Nanobody variants against a Sphingomonas nuclease

Our target is a nuclease from Sphingomonas: MAATPAVATCIDPDRVVSRRAEGDDAIRFVMLDGTHYLNRIGAACPGMARADAAGALIIEKKGARLCRGDFVRAARPGDPGVPCVLGKFEAVPADGTGR

Our first template is this nanobody, numbered sequentially along its chain: QVQLVETGGGLVQPGGSLRLSCTASGFTSGIRPMRWVRQAPGKGLEWLSGINSDGSYTTYADSVKGRFTISRDNAKNTLYLQMNSLQPDDTAVYFCAANYWFIVRPGIIIDLPDYWGQGTQVTVSS

The predicted pose of the binder on its target:
Amino acid sequence: MAATPAVATCIDPDRVVSRRAEGDDAIRFVMLDGTHYLNRIGAACPGMARADAAGALIIEKKGARLCRGDFVRAARPGDPGVPCVLGKFEAVPADGTGR
Amino acid sequence: QVQLVETGGGLVQPGGSLRLSCTASGFTSGIRPMRWVRQAPGKGLEWLSGINSDGSYTTYADSVKGRFTISRDNAKNTLYLQMNSLQPDDTAVYFCAANYWFIVRPGIIIDLPDYWGQGTQVTVSS
């Protein structure tokens, strides 16, 4: 098993325990090993925080892993939203929630 | 709706062992990564251990490595934590947690909130 790197191009969705939007420009991924990754969306992604809170944040991965260049969309009823592009996964300090 | 219920807590002497269980219900399908977290009196949450969907990958906090063992029985929708060599510092409420994935079509995942159990009290005292 590989150590959790400080910066990753891809992460294994089977090792993700939670995801949270941080505003409209980043997503925090909490990993099974307790690592927090922050993924900054290149351009701001309108409605991402709203969609995340409503359970309507859609993640589109192109392969088996979730990678830089995959899409996220802030969906609403009848509107899947425009694609926003994931950046790299950068290890950051935990936010103190223990989640 | 998903519910997680922890059992197996109790009072144990230092050096003793306990096995915690976390039974999941209400999953429509799919088996998810799960984890154990604890909260000691007056403290914040401390992540302890995690396990992926099929149990092939496990990980542990340094504070419990070698003493605690996470496992799961997916046929029973149950997560376990075997705790050995318990010490007073292990006194806490222990929670299990799971993330839920929903796949709408190939390559699309809808994120849902974490699910947490109510917790089970573990008290280690001489």

Every structure and binding effect we discuss is computed rather than measured, and would need an experiment to confirm it.

Trial 1. We begin with R105S in the binder's CDR3 loop, and its predicted effect on binding is about neutral. Arg105 has no lasting contact with the target, so trading its long, charged side chain for a small polar one probably gives up little. The serine variant cannot be placed reliably on the target, and we keep the template.

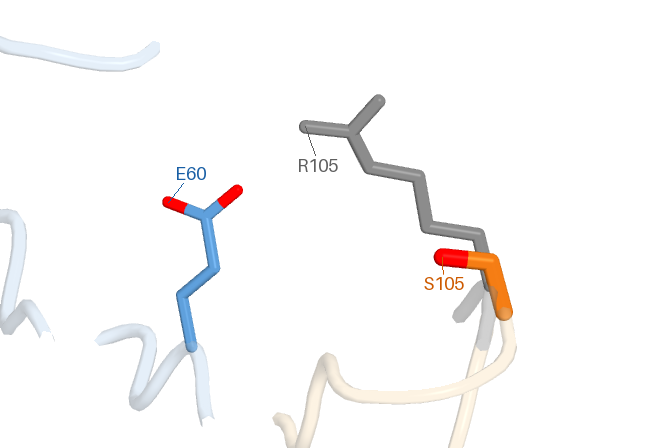
R105S is shown near target Glu60, with the old side chain in gray, the new one in orange and the target residue in blue. Each close-up shows one of several predicted models, with close polar atoms joined by dashes; the text counts only contacts that most of the models share.

Trial 2. For N99Y, also in CDR3, the computed outcome is a loss of binding. The binder's Asn99 rests against target Val17 and Ser18, on a strand. A tyrosine ring may need more room than this spot offers, though the variant's position is too uncertain to show that. Asn99 stays.

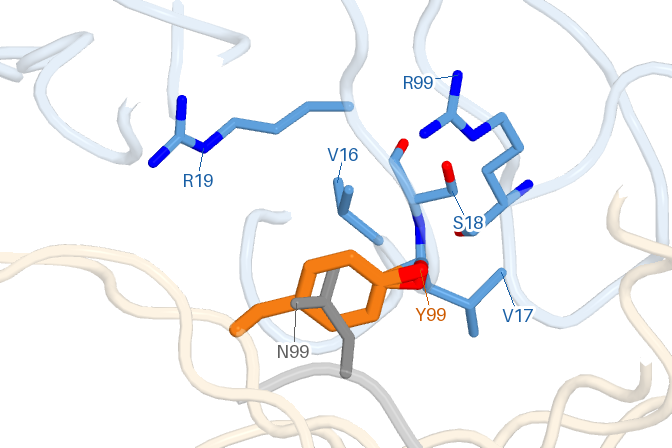
N99Y is shown with target Val16, Val17, Ser18, Arg19 and Arg99.

Trial 3. N52P, in CDR2, is predicted to weaken binding. In the template, Asn52 lies against target Asp14 and forms a hydrogen bond with it. Proline has no donor to offer and also restricts the backbone, so it could cost both the bond and the shape of the loop. We have no dependable model of this complex to separate the two, and the template is unchanged.

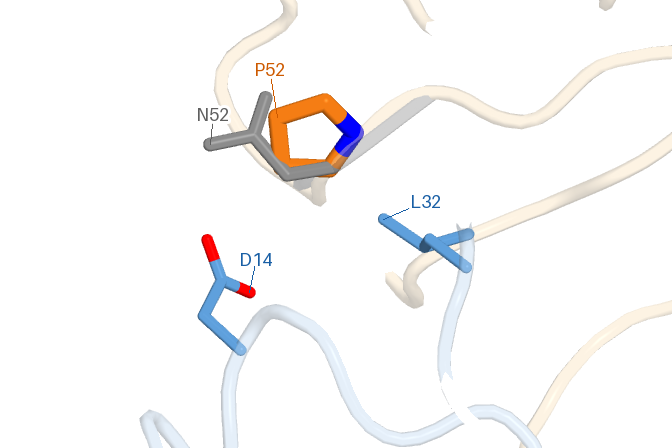
N52P is laid onto the template's pose, beside target Asp14 and Leu32.

Trial 4. At the same position, the N52Y variant is modelled as binding worse. Tyrosine can donate a hydrogen bond, but its hydroxyl lies much farther from the backbone than the asparagine amide that meets target Asp14. Its placement is unresolved. Still, the two substitutions together suggest that a compact polar side chain suits this position, and we keep Asn52.

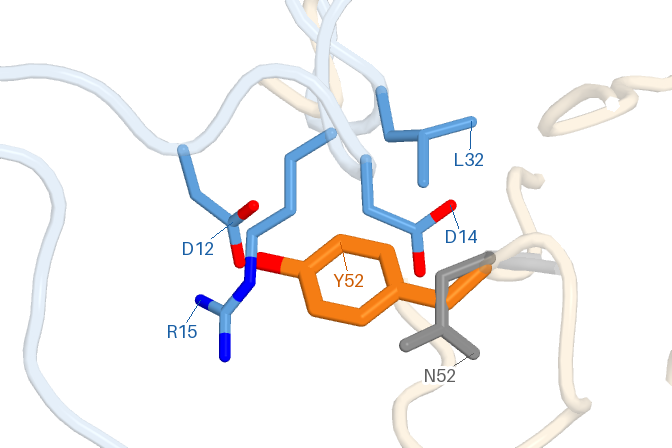
N52Y is overlaid on the template's pose, with target Asp12, Asp14, Arg15 and Leu32.

Trial 5. If we make R35Q, in CDR1, we expect the binder to hold the target less strongly. Arg35 leans on target Val17 and donates a hydrogen bond to the backbone of target Arg99. Glutamine is shorter and uncharged, so it may fall short of these partners, although no trustworthy arrangement of the variant emerges. Arg35 remains.

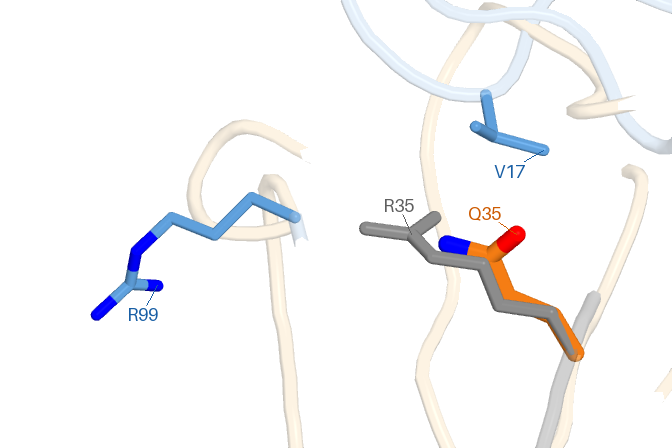
R35Q is superimposed on the template's pose, near target Val17 and Arg99.

Trial 6. Next is D111W in CDR3, and the prediction is strongly favorable for binding. The binder's Asp111 makes a salt bridge with target Arg19 and a backbone hydrogen bond with target Leu57, but it also sits near the like charge of target Asp52. Tryptophan still touches Arg19, now hydrogen bonding to it through the binder's backbone, and spreads across target Pro13, Val16, Phe29 and Ile59. Covering this hydrophobic patch and removing the repulsion plausibly outweigh the lost salt bridge. Elsewhere, binder Thr59 and Asn99 gain hydrogen bonds to the target's backbone, while binder Arg35 and Trp47 each lose one. This variant becomes the template.

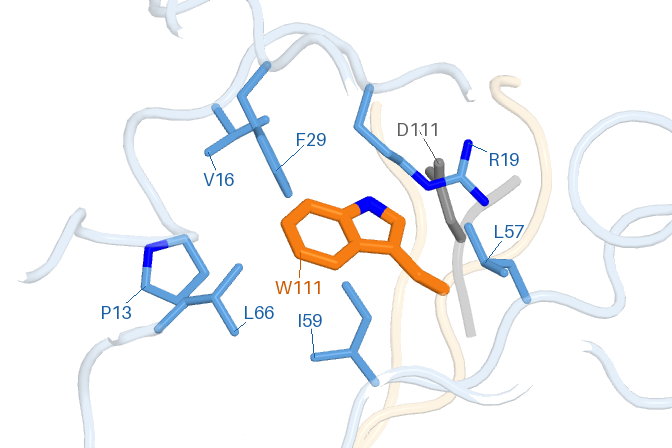
D111W is shown among target Pro13, Val16, Arg19, Phe29, Leu57, Ile59 and Leu66.

Trial 7. The computed effect of G50F, in CDR2, is severely detrimental to binding. Gly50 only grazes target Leu32, and a phenylalanine might look like a natural partner for a leucine. But a glycine often sits where space is tight, and the ring may crowd the target or neighboring binder side chains. That remains an inference, since the variant finds no well-defined position. We keep the template.

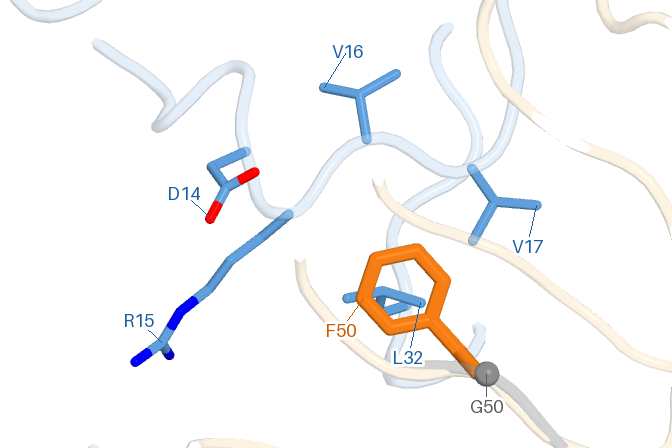
G50F is laid onto the template's pose, with target Asp14, Arg15, Val16, Val17 and Leu32.

Trial 8. With R35M, back in CDR1, the predicted outcome is poorer engagement of the target. In the current template, Arg35 both touches target Val17 and hydrogen bonds to its backbone. Methionine preserves the nonpolar contact but cannot supply the bond. Binder Thr59 also loses its bond to target Leu32, and binder Ile108 its contact with target Glu60. Since glutamine falls short too, this position seems to value arginine's combination of reach and a charged, hydrogen-bonding tip. Arg35 stays.

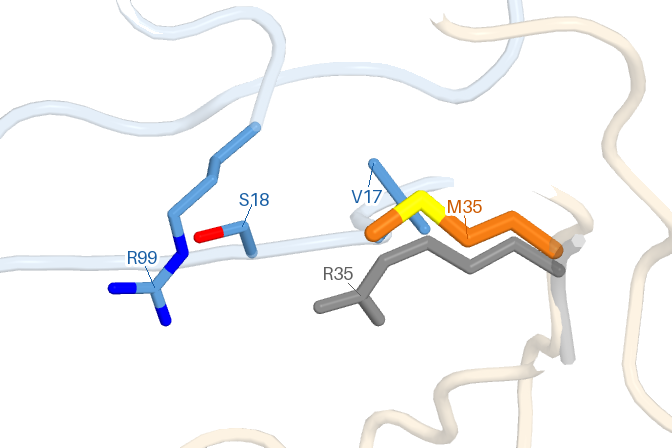
R35M is shown beside target Val17, Ser18 and Arg99.

Trial 9. I103E, in CDR3, strengthens predicted binding. Neither isoleucine nor glutamate keeps a consistent contact with the target in this comparison, so the local contacts do not explain the gain. The visible change is in the binder's framework, where Trp47 settles against target Leu32 and Gly34 and regains its hydrogen bond to the Leu32 backbone. The effect may be indirect, and we carry Glu103 into the template.

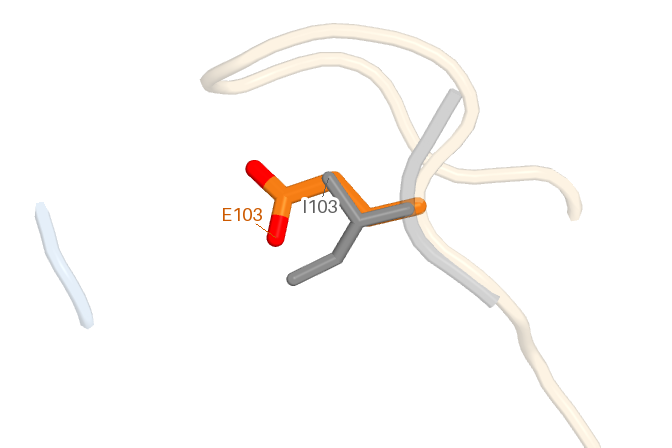
I103E is shown with no target residue close enough to be drawn.

Trial 10. The I110M variant, another CDR3 change, binds about as well as the template in the prediction. Ile110 just brushes target Leu57 and Ile58, whereas the more flexible methionine lies against target Ala56 and Ile58. Meanwhile, binder Trp47 loses its bond to target Leu32 and its contact with Gly34, and binder Ile109 slips off target Lys61. The gains and losses may cancel, and we retain Ile110.

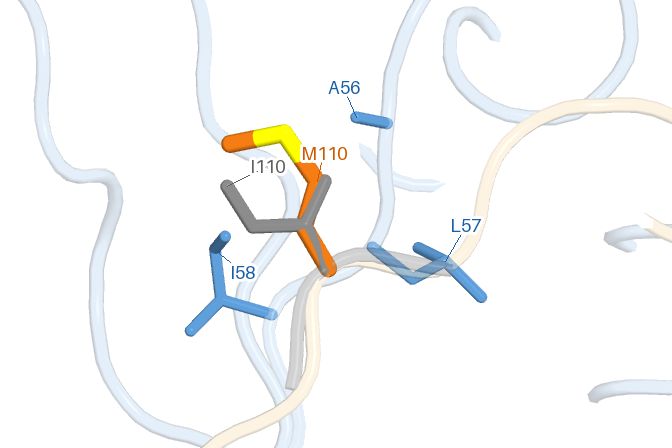
I110M is shown alongside target Ala56, Leu57 and Ile58.

Trial 11. If we introduce W101Y in CDR3, the binder is expected to bind about as strongly as before. Both side chains rest on target Pro13, which suggests that either aromatic face can cover the proline ring. Binder Trp47 loses touch with target Gly34, and binder Asp114 with target Ser18, at no evident cost. The template keeps Trp101.

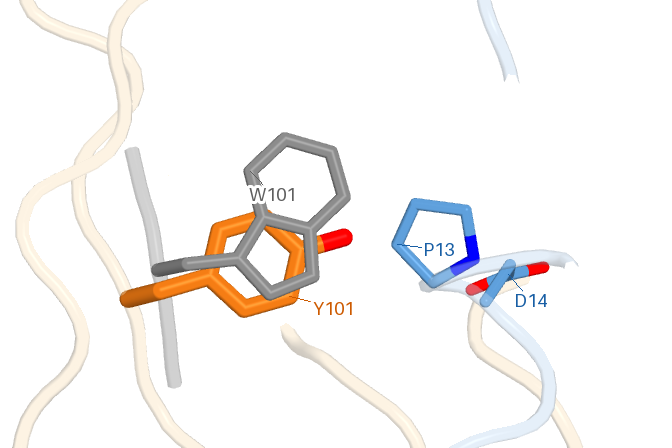
W101Y is shown next to target Pro13 and Asp14.

Trial 12. Now we take L112W in CDR3, which is computed to be favorable for binding. Leu112 hydrogen bonds to target Arg19 through its own backbone. Tryptophan preserves that bond and adds a contact with target Ala56, whose small side chain probably leaves room for a broad ring. That added surface may be worth more than the bond binder Trp47 loses to target Leu32. Trp112 joins the template.

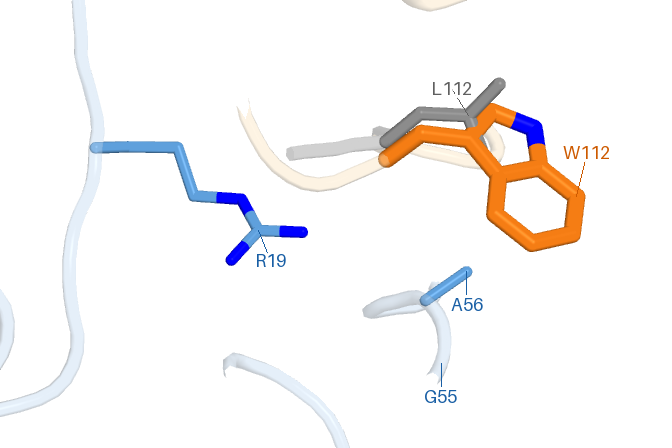
L112W is shown with target Arg19, Gly55 and Ala56.

Trial 13. Here two mutations come together, P33A in CDR1 and G50D in CDR2, and their predicted effect on binding is favorable. Pro33 touches target Asp14, Val16 and Leu32, while Gly50 hardly reaches Leu32. Afterward, both Ala33 and Asp50 sit against target Val17. Their neighbors adjust: binder Asn52 trades its hydrogen bond with target Asp14 for contact with Leu32, and binder Trp101 reaches Asp14. Binder Trp47 takes over from Arg35 against target Arg99, and binder Leu45 leaves target Gly98. The loops appear to reseat around Val17, but we cannot credit either mutation alone. Both enter the template.

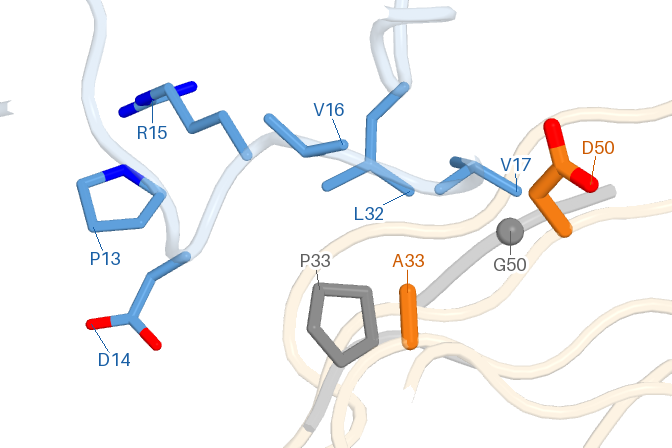
P33A and G50D are shown with target Pro13, Asp14, Arg15, Val16, Val17 and Leu32.

Trial 14. For A33Y, in CDR1, the modelled outcome is a large loss of binding. Ala33 touches only target Val17. Tyrosine reaches target Asp14, Arg15, Val16, Val17 and Leu32, and hydrogen bonds to the Asp14 backbone. However, binder Asn52 comes off Leu32, binder Trp101 comes off Asp14, and binder Arg35 exchanges its packing against Val17 for a bond to that residue's backbone. The ring may be wedging its neighbors away, so a residue can gain contacts while the whole design suffers. We keep Ala33.

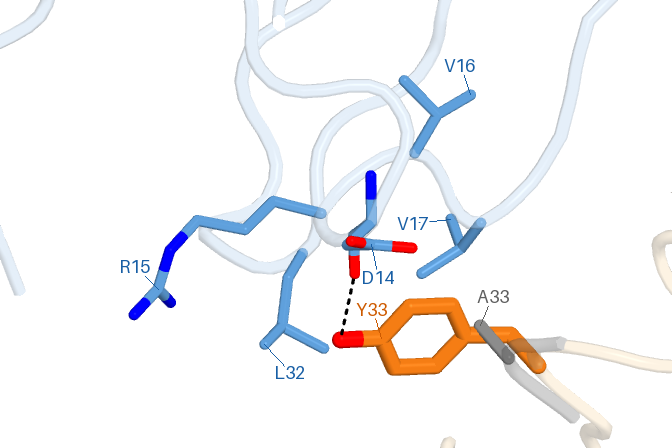
A33Y is shown among target Asp14, Arg15, Val16, Val17 and Leu32.

Trial 15. G107Q and I109M, made together in CDR3, are predicted to weaken binding greatly. In the template, Gly107 and Ile109 pair backbone to backbone with target Lys61 and Ile59 respectively, much as adjacent strands do in a sheet, and Ile109 also leans on Lys61. Glycine permits unusual backbone angles, and branched isoleucine favors an extended chain, so either replacement could disturb the pairing. With no reliable geometry for the variant and neither mutation tried alone, we cannot assign the blame. Neither is kept.

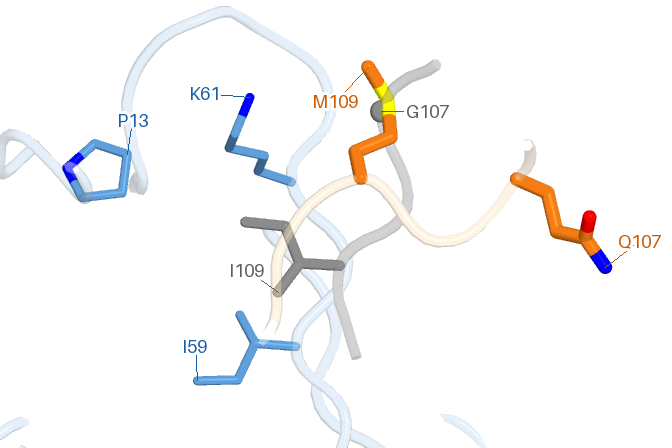
G107Q and I109M are shown with target Pro13, Ile59 and Lys61.

Trial 16. The Y57P variant, in CDR2, is computed to bind much as the template does. The binder's Tyr57 only skims target Arg15, and proline sits more fully against it. Binder Arg35 and Asn52 also gain hydrogen bonds to the backbone of target Val17 and Asp14, respectively. These additions bring no clear benefit, though the result suggests that the tyrosine ring is dispensable here. The template stays as it is.

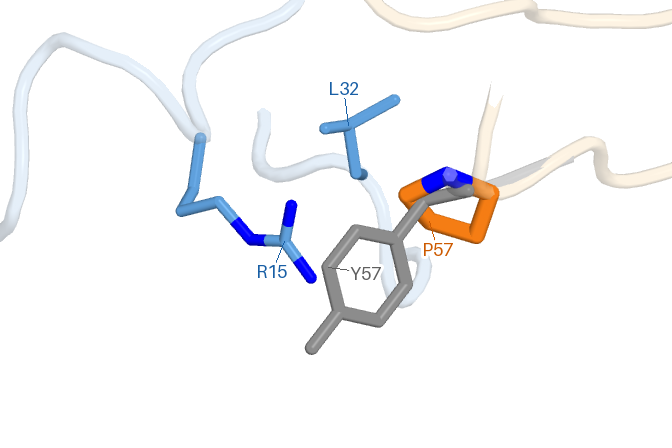
Y57P is shown near target Arg15 and Leu32.

Trial 17. If we make I108H in CDR3, we expect the binder to bind far less strongly. Ile108 lightly touches target Ile58, Ile59 and Glu60, while histidine settles against Glu60. Binder Trp101 gains a bond to the backbone of target Pro13 and binder Pro113 meets target Ala53, but binder Trp112 loses target Ala56. These contacts do not readily explain so large a drop. Perhaps isoleucine, lying between the two backbone-paired residues, helps hold the loop in shape. We retain Ile108.

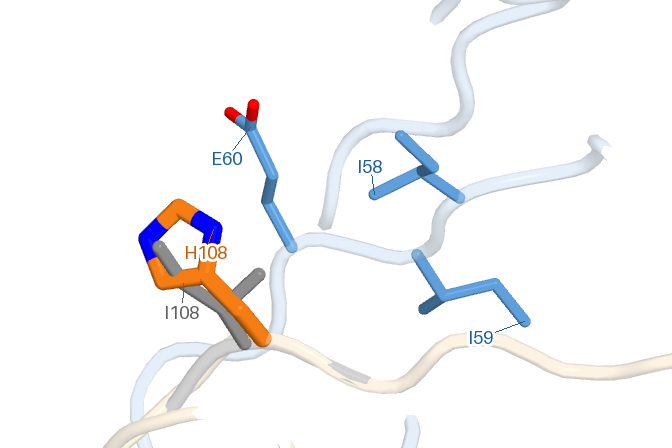
I108H is shown beside target Ile58, Ile59 and Glu60.

The best design overall carries P33A, G50D, I103E, D111W and L112W. Its interface is modelled with confidence, and it is predicted to bind far better than our starting nanobody.

Here is its sequence: QVQLVETGGGLVQPGGSLRLSCTASGFTSGIRAMRWVRQAPGKGLEWLSDINSDGSYTTYADSVKGRFTISRDNAKNTLYLQMNSLQPDDTAVYFCAANYWFEVRPGIIIWWPDYWGQGTQVTVSS

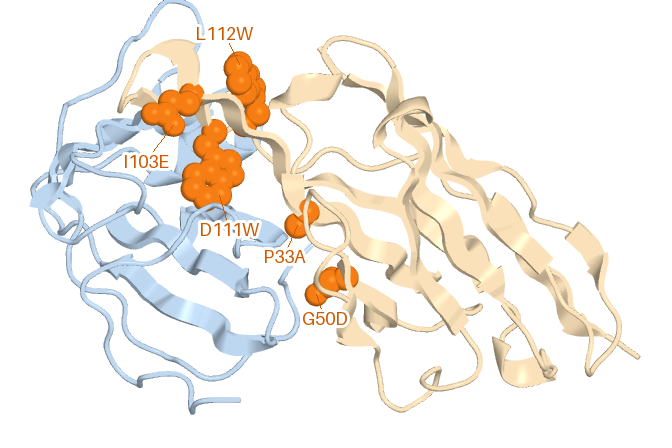
The whole final complex is shown with the target in pale blue, the binder in pale orange and the side chains that differ from the start as orange spheres.

So what does this target want from a binder? Above all, the predictions favor a large aromatic side chain at binder position 111, where tryptophan covers target Pro13, Val16, Phe29, Ile59 and Leu66 beside Arg19. They favor another tryptophan at 112, against target Ala56, and accept tryptophan or tyrosine at 101, over target Pro13. They also favor leaving binder Gly107, Ile108 and Ile109 intact along the target's strand. At binder position 103, glutamate is preferred to isoleucine, and in the final model it forms a salt bridge with target Lys61, although that contact is not seen when the mutation first appears.

Around target Val17 and Leu32, the predictions favor a long arginine at binder position 35 and otherwise compact side chains: Ala33 and Asp50 as a pair, with asparagines at 52 and 99. They argue against aromatic rings at binder positions 33, 50, 52 and 99, proline at 52 and histidine at 108. In these models, added bulk pays off on and beside the hydrophobic patch under CDR3, and is best avoided around Val17.